# Recognition of the Corynebacterium arginine repressor by a minibinder

A phenylalanine projects from a strand of the Corynebacterium arginine repressor, where both helices of an 83-residue minibinder meet it. All structures and binding effects described here are inferred by computation, and none has been observed experimentally.

Target sequence: MIPQSRLARHQKIRDILAAEEIHNQVQLAEALGEFGIEVTQTTLSRDLDEIGARKIKPAGGGKARYVADPETEPDPGGGAELERLRKRIRELAVGLDYSWCFAMLRTAPGGAQYLASFVDRADLPEVVGCTAGDDTIFLLAREPATGKDVYEILRGLRGED

Starting binder: SRRVRRELRRLLRQLEQLFQEVMVAFRAGDREGLRRIARELRRVFERLARLHREHFPFGDDHVRFRVPFGGGSFWIYFRRRAQ

Predicted complex (target, then binder):
């Protein structure tokens, strides 16, 4: 069982990472300090490991930021997952493609598993399932949809006219 | 059970191989290969869905597996739909 103070600290870290672009542990410690939470660098490193945090690079370039593992977040329900996917695709997708019954998303190294979690949670009826490596996601289309159909959905989410 | 764990390990090995094959076929534009891989993936997903339903009959329809390979891993996401 995880102590209540650690659970509360972990949730605050997740909230901060979701609300702010945190690029290093110094920034995170400062943000926690604004909420009255003081932690050593060692404790903070362990907290980040325990919530599955990793750094991801945005598609448009710029510094990598910390994100928590989406599986540790509450299920928002009610269609909010599609908007979360839209935001993450715009942030992370460096490429979209399709071939036959597959669509493909590419990210910077380390970003694909994070983005795929949002694809899964969006529960797209056109998608049977997906696989995610380090920088590539393959999405298998559910018949009668094709890889192109899935690609067009993803393209629309990314905001391509 | 021991039988279920053995079948699960076999299916996850198939998924690892199929993921590597899809990487190659996709880059090569090998449409016939992609069709074969898709059929195999659908069959593996069906088997995994059956195993998952038998052991978690009231659980969520979303299934997620982490599959180690090489020096890293990949994730597999699918829905266990009853059809």
């Amino acid at each position: 069982m995880i102590p209540q103070s650690r659970l509360a600290r972990h949730q605050k870290i997740r909230d901060i990472l979701a609300a702010e672009e945190i690029h290093n542990q110094v920034q995170l410690a400062e943000a926690l300090g604004e909420f009255g939470i003081e932690v050593t660098q060692t404790t903070l490193s362990r907290d980040l490991d325990e919530i599955g945090a990793r750094k991801i690079k945005p598609a448009g370039g710029g510094k990598a930021r910390y994100v928590a593992d989406p599986e540790t977040e509450p299920d928002p329900g009610g269609g909010a997952e599609l908007e979360r996917l839209r935001k993450r695709i715009r942030e992370l997708a460096v490429g979209l493609d399709y071939s036959w019954c597959f669509a493909m998303l590419r990210t910077a190294p380390g970003g694909a598993q994070y983005l795929a979690s949002f694809v899964d949670r969006a529960d797209l009826p056109e998608v049977v399932g997906c696989t995610a490596g380090d920088d590539t996601i393959f999405l298998l289309a559910r018949e009668p949809a094709t890889g192109k159909d899935v690609y067009e959905i993803l393209r629309g989410l990314r905001g391509e006219d | 059970s021991r039988r279920v764990r053995r079948e699960l390990r076999r299916l996850l090995r198939q998924l690892e191989q199929l993921f590597q094959e899809v990487m190659v076929a996709f880059r090569a534009g090998d449409r016939e290969g992609l069709r074969r891989i898709a059929r195999e993936l659908r069959r593996v997903f069906e088997r995994l869905a059956r195993l998952h339903r038998e052991h978690f009959p009231f659980g969520d329809d979303h299934v997620r597996f982490r599959v180690p390979f090489g020096g890293g891993s990949f994730w597999i996401y699918f829905r266990r739909r009853a059809q």

That phenylalanine, target Phe102, shares a hydrophobic face with Met104 and Phe138. Nearby, a binder strand pairs with target Cys130 and Ala132, beside a target helix bearing Gln113 and Asp120. Each mutant is made from and compared with the template, the best design so far.

## Alanine 82 to histidine

The substitution leaves predicted affinity essentially unchanged, and the template stays. Neither side chain, near the binder's C-terminus, makes lasting contact with the target.

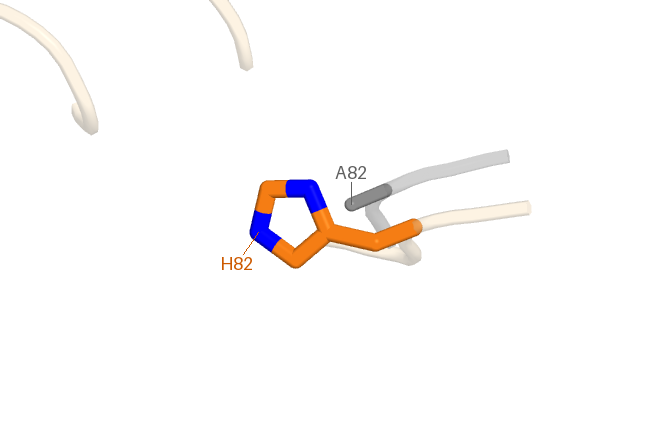
Alanine 82 to histidine, with no target residue near enough to draw; close-ups show old side chains gray, new ones orange and target residues blue. The close-ups each come from a single predicted structure, whose polar contacts are dashed; some don't hold up in repeat predictions, and the text doesn't count them.

## Tyrosine 77 to threonine

This mutant is predicted to destabilize the complex and is set aside. Tyr77, on the binder's second strand, lies against target Ala116, Ser117, Asp120 and Cys130, and shares backbone hydrogen bonding with Cys130. Threonine keeps only the Asp120 contact, probably because it is too short to span the gap between target strand and helix.

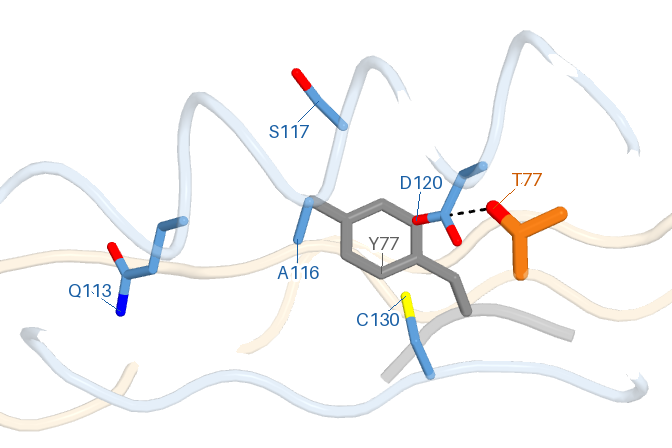
Tyrosine 77 to threonine, with target Gln113, Ala116, Ser117, Asp120 and Cys130.

## Arginine 31 to glutamate

Predicted affinity is higher, and the mutant becomes the template. Both side chains, on the binder's second helix, rest against target Trp100, but the backbone of binder Gly29 now forms a hydrogen bond to that tryptophan. A local adjustment may therefore matter more than the charge reversal itself.

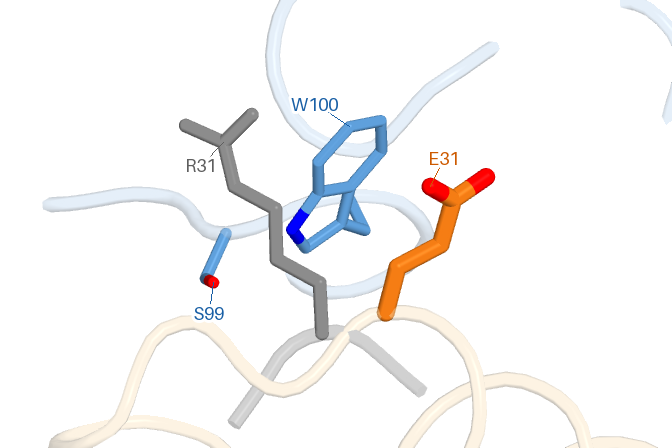
Arginine 31 to glutamate, with target Ser99 and Trp100.

## Arginine 64 to glutamate

Predicted affinity is lower, so the template stands. Arg64, on the binder's first strand, forms a salt bridge with target Glu71. Glutamate puts like charges together instead, a likely penalty that a new bridge from binder Arg79 to target Asp120 does not offset.

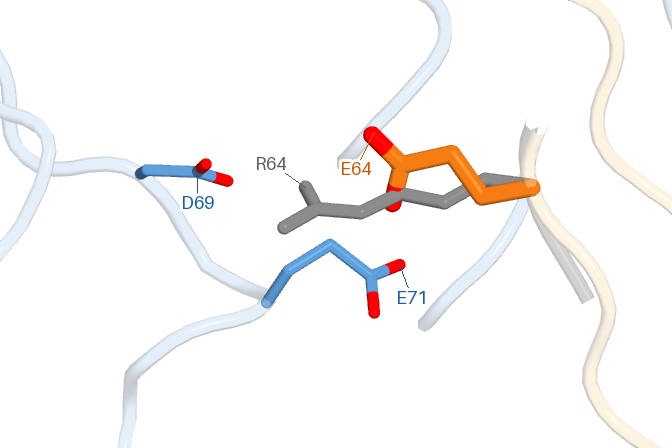
Arginine 64 to glutamate, with target Asp69 and Glu71.

## Alanine 38 to phenylalanine and tyrosine 77 to histidine

The pair is predicted to destabilize the complex severely and is dropped. No reliable binding arrangement emerges, so new contacts cannot be read. Binder Ala38 sits against target Phe102, where a large ring might not fit, while histidine might not reproduce Tyr77's packing and its hydrogen bonds to target Gln113 and Ser117. Either substitution could be responsible.

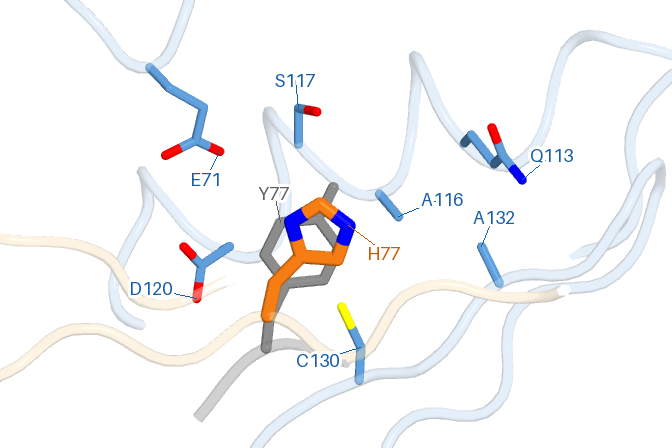
Tyrosine 77 to histidine, with target residues including Gln113, Ser117, Asp120 and Cys130.

## Phenylalanine 26 to valine and leucine 34 to alanine

Together these lower predicted affinity, and neither is kept. Phe26, on the binder's first helix, covers target Asp97, Tyr98, Ser99, Phe102, Met104 and Phe138, whereas valine reaches only Ser99 and Trp100. Binder position 34 retains target Trp100 but loses Ser99 and Phe102. Both smaller side chains withdraw from Phe102, presumably leaving the hydrophobic face poorly covered.

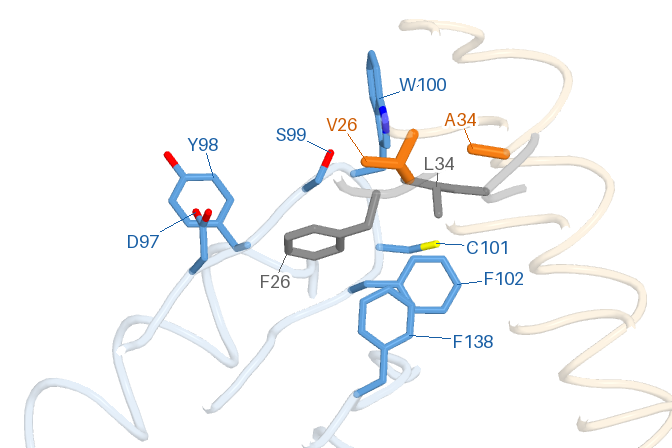
Phenylalanine 26 to valine and leucine 34 to alanine, with target residues including Tyr98, Trp100, Phe102 and Phe138.

## Alanine 38 to glycine and phenylalanine 65 to tyrosine

This combination is predicted to stabilize the complex and becomes the template. Where alanine rested on target Phe102, glycine only grazes Cys101, Phe102 and Leu140. Position 65, on the binder's first strand, has no lasting target contact with either ring.

Elsewhere, binder Arg5, Arg35 and Phe45 gain contacts with target Asp15, Trp100 and Gly129, respectively, while the hydrogen bonds from binder Gly29 and His62 disappear. Removing a methyl group may let the helix settle differently, but neither substitution can be credited alone.

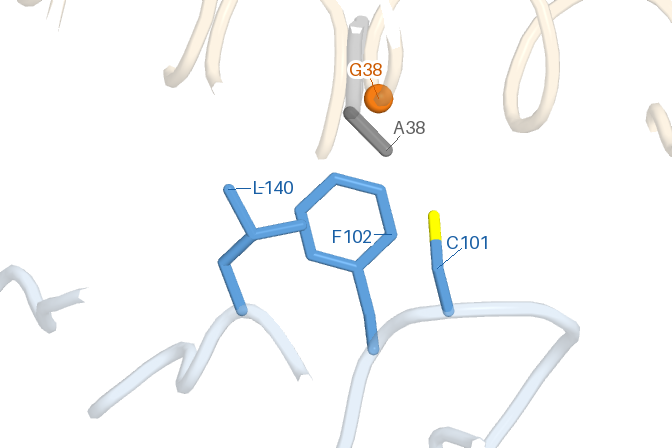
Alanine 38 to glycine, with the old binder laid onto the new pose beside target Cys101, Phe102 and Leu140.

## Arginine 3 to alanine

Predicted affinity holds steady, and the template is retained. This position at the start of the binder's first helix does not engage the target in either form.

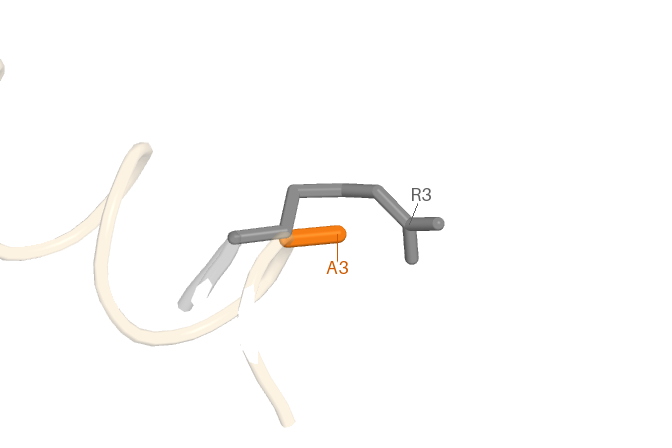
Arginine 3 to alanine, with no target residue near enough to draw.

## Arginine 64 to alanine and tyrosine 77 to leucine

The double mutant has lower predicted affinity and is not adopted. Binder Arg64 only brushes target Gln113 in this template, and alanine makes no lasting contact. Leucine keeps target Ala116, Asp120 and Cys130, including the backbone pairing, but loses Ser117 and the hydrogen bonds to Gln113. More distant binder contacts with target Asp15, Ala18 and Ala19 also vanish, so the cost need not be local.

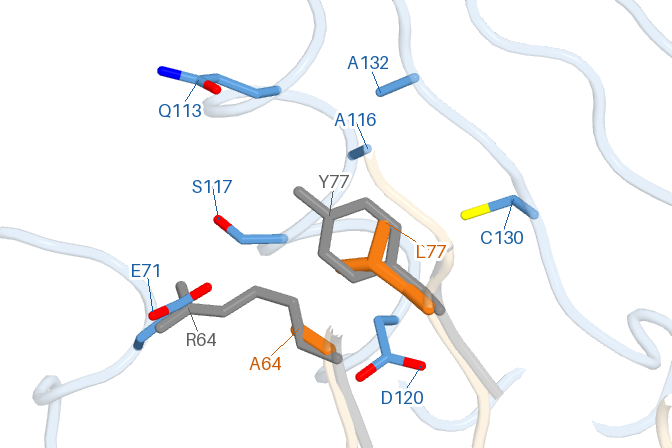
Tyrosine 77 to leucine and arginine 64 to alanine, with target residues including Glu71, Gln113, Asp120 and Cys130.

## Tyrosine 77 to alanine

Alanine here is predicted to destabilize the complex, and the template keeps its tyrosine. Backbone pairing with target Cys130 survives, but packing shrinks to Asp120 alone and the hydrogen bonds to Gln113 are lost. New polar contacts from binder His62, Arg64 and Arg66 apparently cannot replace the missing bulk.

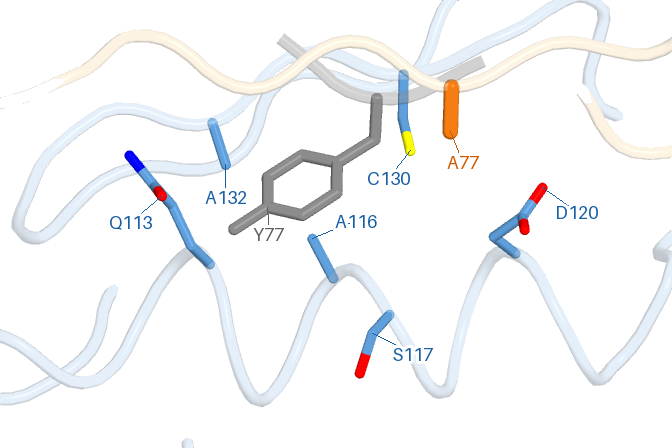
Tyrosine 77 to alanine, with target residues including Gln113, Ala116, Asp120 and Cys130.

## Histidine 55 to methionine and phenylalanine 56 to leucine

Predicted affinity falls, and both substitutions are discarded. His55, ending the binder's second helix, lightly touches target Ala19, and Phe56 in the following loop rests on Ala18 and Ala19. Neither replacement holds these contacts, and binder Phe58 and Arg5 also release this region. Loss of the peripheral patch may explain the decline.

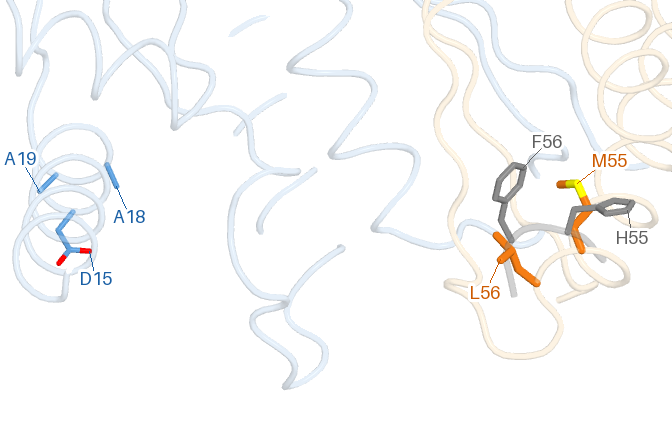
Histidine 55 to methionine and phenylalanine 56 to leucine, with target Asp15, Ala18 and Ala19.

## Valine 22 to leucine and phenylalanine 74 to leucine

With higher predicted affinity, this mutant becomes the template. Leu22, on the binder's first helix, meets target Phe102 and Phe138 as valine did, and binder Ile37 now reaches Phe102 too. On the binder's second strand, Phe74's packing against target Thr131 gives way to glancing contacts with Thr131, Ala132 and Gly133. The Arg5 bridge to target Asp15 is lost. Fuller packing around Phe102 is a plausible explanation, although the substitutions are not tested separately.

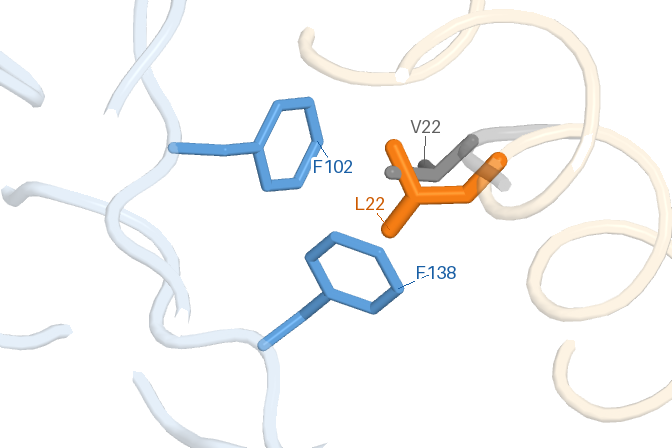
Valine 22 to leucine, with target Phe102 and Phe138.

## Phenylalanine 26 to valine

On its own, this substitution is predicted to destabilize the complex, and it is rejected. Of the ring's broad footprint, valine retains only target Phe138, and binder Ile37 loses Phe102. Shrinking position 26 is thus costly even with Leu34 intact, probably because valine covers so little surface.

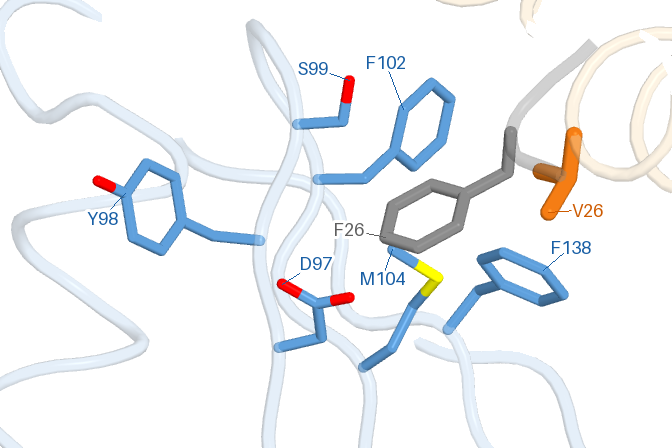
Phenylalanine 26 to valine, with target residues including Tyr98, Phe102, Met104 and Phe138.

## Leucine 34 to isoleucine

Predicted affinity barely moves, leaving the template in place. Isoleucine preserves the contacts with target Trp100 and Phe102 and adds Ser99, while binder Ile37 slips off Phe102. A hydrophobic side chain of equal size seems to serve equally well.

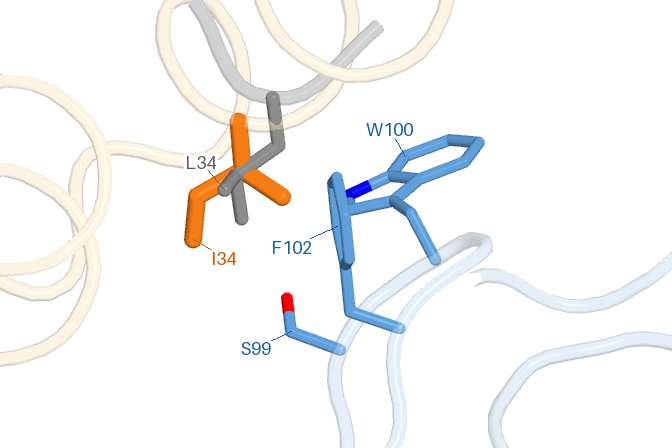
Leucine 34 to isoleucine, with target Ser99, Trp100 and Phe102.

## Arginine 64 to alanine

The single substitution has no appreciable predicted effect and is not carried forward. It removes the binder's salt bridge to target Asp69, Arg64's partner in this template. The earlier glutamate penalty may therefore reflect repulsion more than a lost bridge.

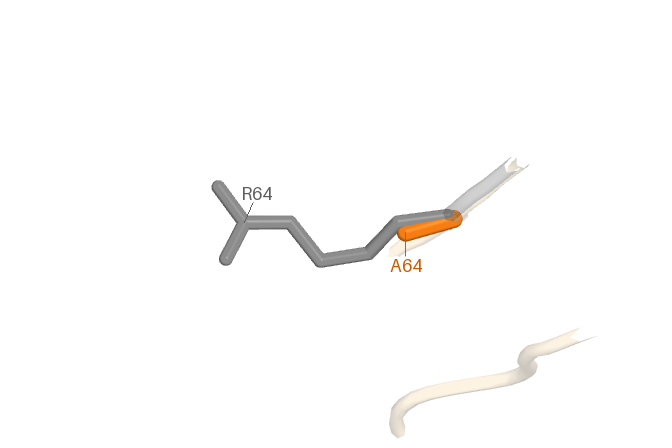
Arginine 64 to alanine, with the old binder laid onto the new pose and no target residue near enough to draw.

## Arginine 42 to alanine and tyrosine 77 to glutamate

Predicted affinity is far lower, and the mutant is abandoned. Arg42, on the binder's second helix, lies against target Leu140 and Glu143 and hydrogen-bonds to the Ala141 backbone; alanine merely grazes Leu140. Binder Glu77 keeps the tyrosine's packing partners and backbone pairing, but loses the hydrogen bonds to target Gln113 and brings negative charge beside Asp120. Both changes look unfavorable, though their shares are unknown.

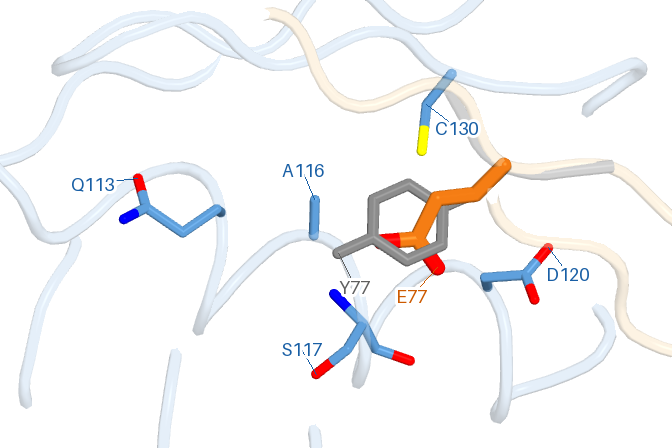
Tyrosine 77 to glutamate, with the old binder laid onto the new pose beside target Gln113, Ala116, Ser117, Asp120 and Cys130.

## Arginine 64 to alanine and tyrosine 77 to leucine, revisited

On the current template, the pair leaves predicted affinity about level and is not adopted. The bridge to target Asp69 goes, and leucine again keeps Ala116, Asp120 and Cys130 while losing Ser117 and Gln113. This time no distant contacts are lost. Leucine's bulk can apparently suffice, depending on the rest of the binder.

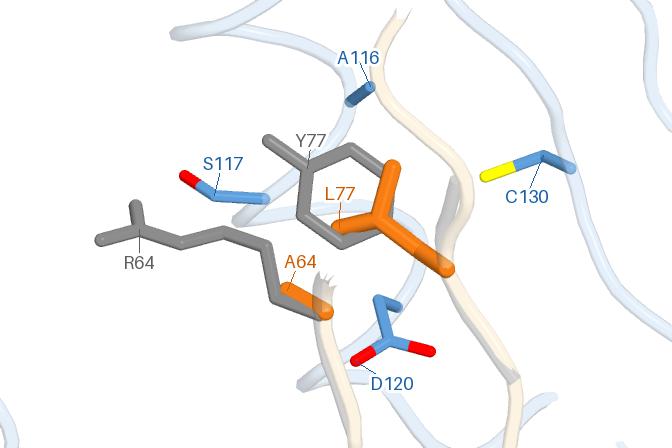
Tyrosine 77 to leucine and arginine 64 to alanine, with the old binder laid onto the new pose beside target Ala116, Ser117, Asp120 and Cys130.

## Arginine 64 to asparagine and tryptophan 75 to isoleucine

These substitutions are predicted to be roughly neutral, so the template remains. Binder Asn64 trades the bridge to target Asp69 for a hydrogen bond to Glu71. On the binder's second strand, Ile75 preserves tryptophan's packing on target Gln113 and its backbone pairing with Ala132, suggesting that the indole ring is dispensable.

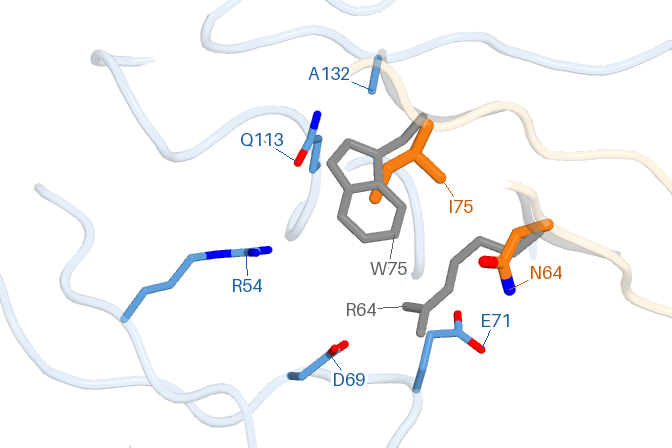
Tryptophan 75 to isoleucine and arginine 64 to asparagine, with target residues including Asp69, Glu71, Gln113 and Ala132.

## The resulting design

The best design carries valine 22 to leucine, arginine 31 to glutamate, alanine 38 to glycine, phenylalanine 65 to tyrosine and phenylalanine 74 to leucine. Its predicted affinity is far higher than the starting binder's, and its interface is modelled with confidence.

Final binder: SRRVRRELRRLLRQLEQLFQELMVAFRAGDEEGLRRIGRELRRVFERLARLHREHFPFGDDHVRYRVPFGGGSLWIYFRRRAQ

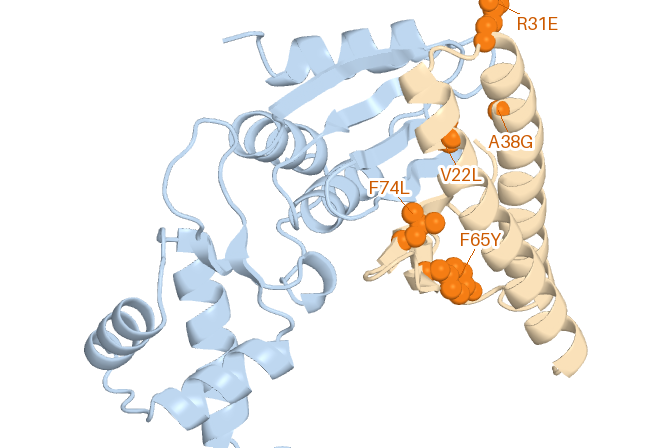
The final complex, with the target pale blue, the binder pale orange and side chains that differ from the start as orange spheres.

## What the target asks of a binder

The predictions favor broad hydrophobic coverage of target Phe102 and Phe138: a large ring at binder position 26, leucine or isoleucine at 34, and support from Phe19, Leu22, Met23, Ile37 and Leu41. Glutamate at 31, beside target Trp100, is favored over arginine. Leu22 and Gly38 belong to favorable pairs, with their individual contributions unresolved.

Along the target strand, the predictions favor backbone pairing from binder positions 75 and 77. Position 75 appears to accept isoleucine, while 77 is served most consistently by tyrosine and sometimes by leucine. Binder Arg42, His62 and Arg79 supply polar contacts near the target's acidic residues.

The changes to avoid are small side chains at binder positions 26 or 77 and negative charge at 64. Glutamate or histidine at 77, bulk at 38, and loss of Arg42 or Phe56 are also suspect, though each appears only within an unfavorable pair.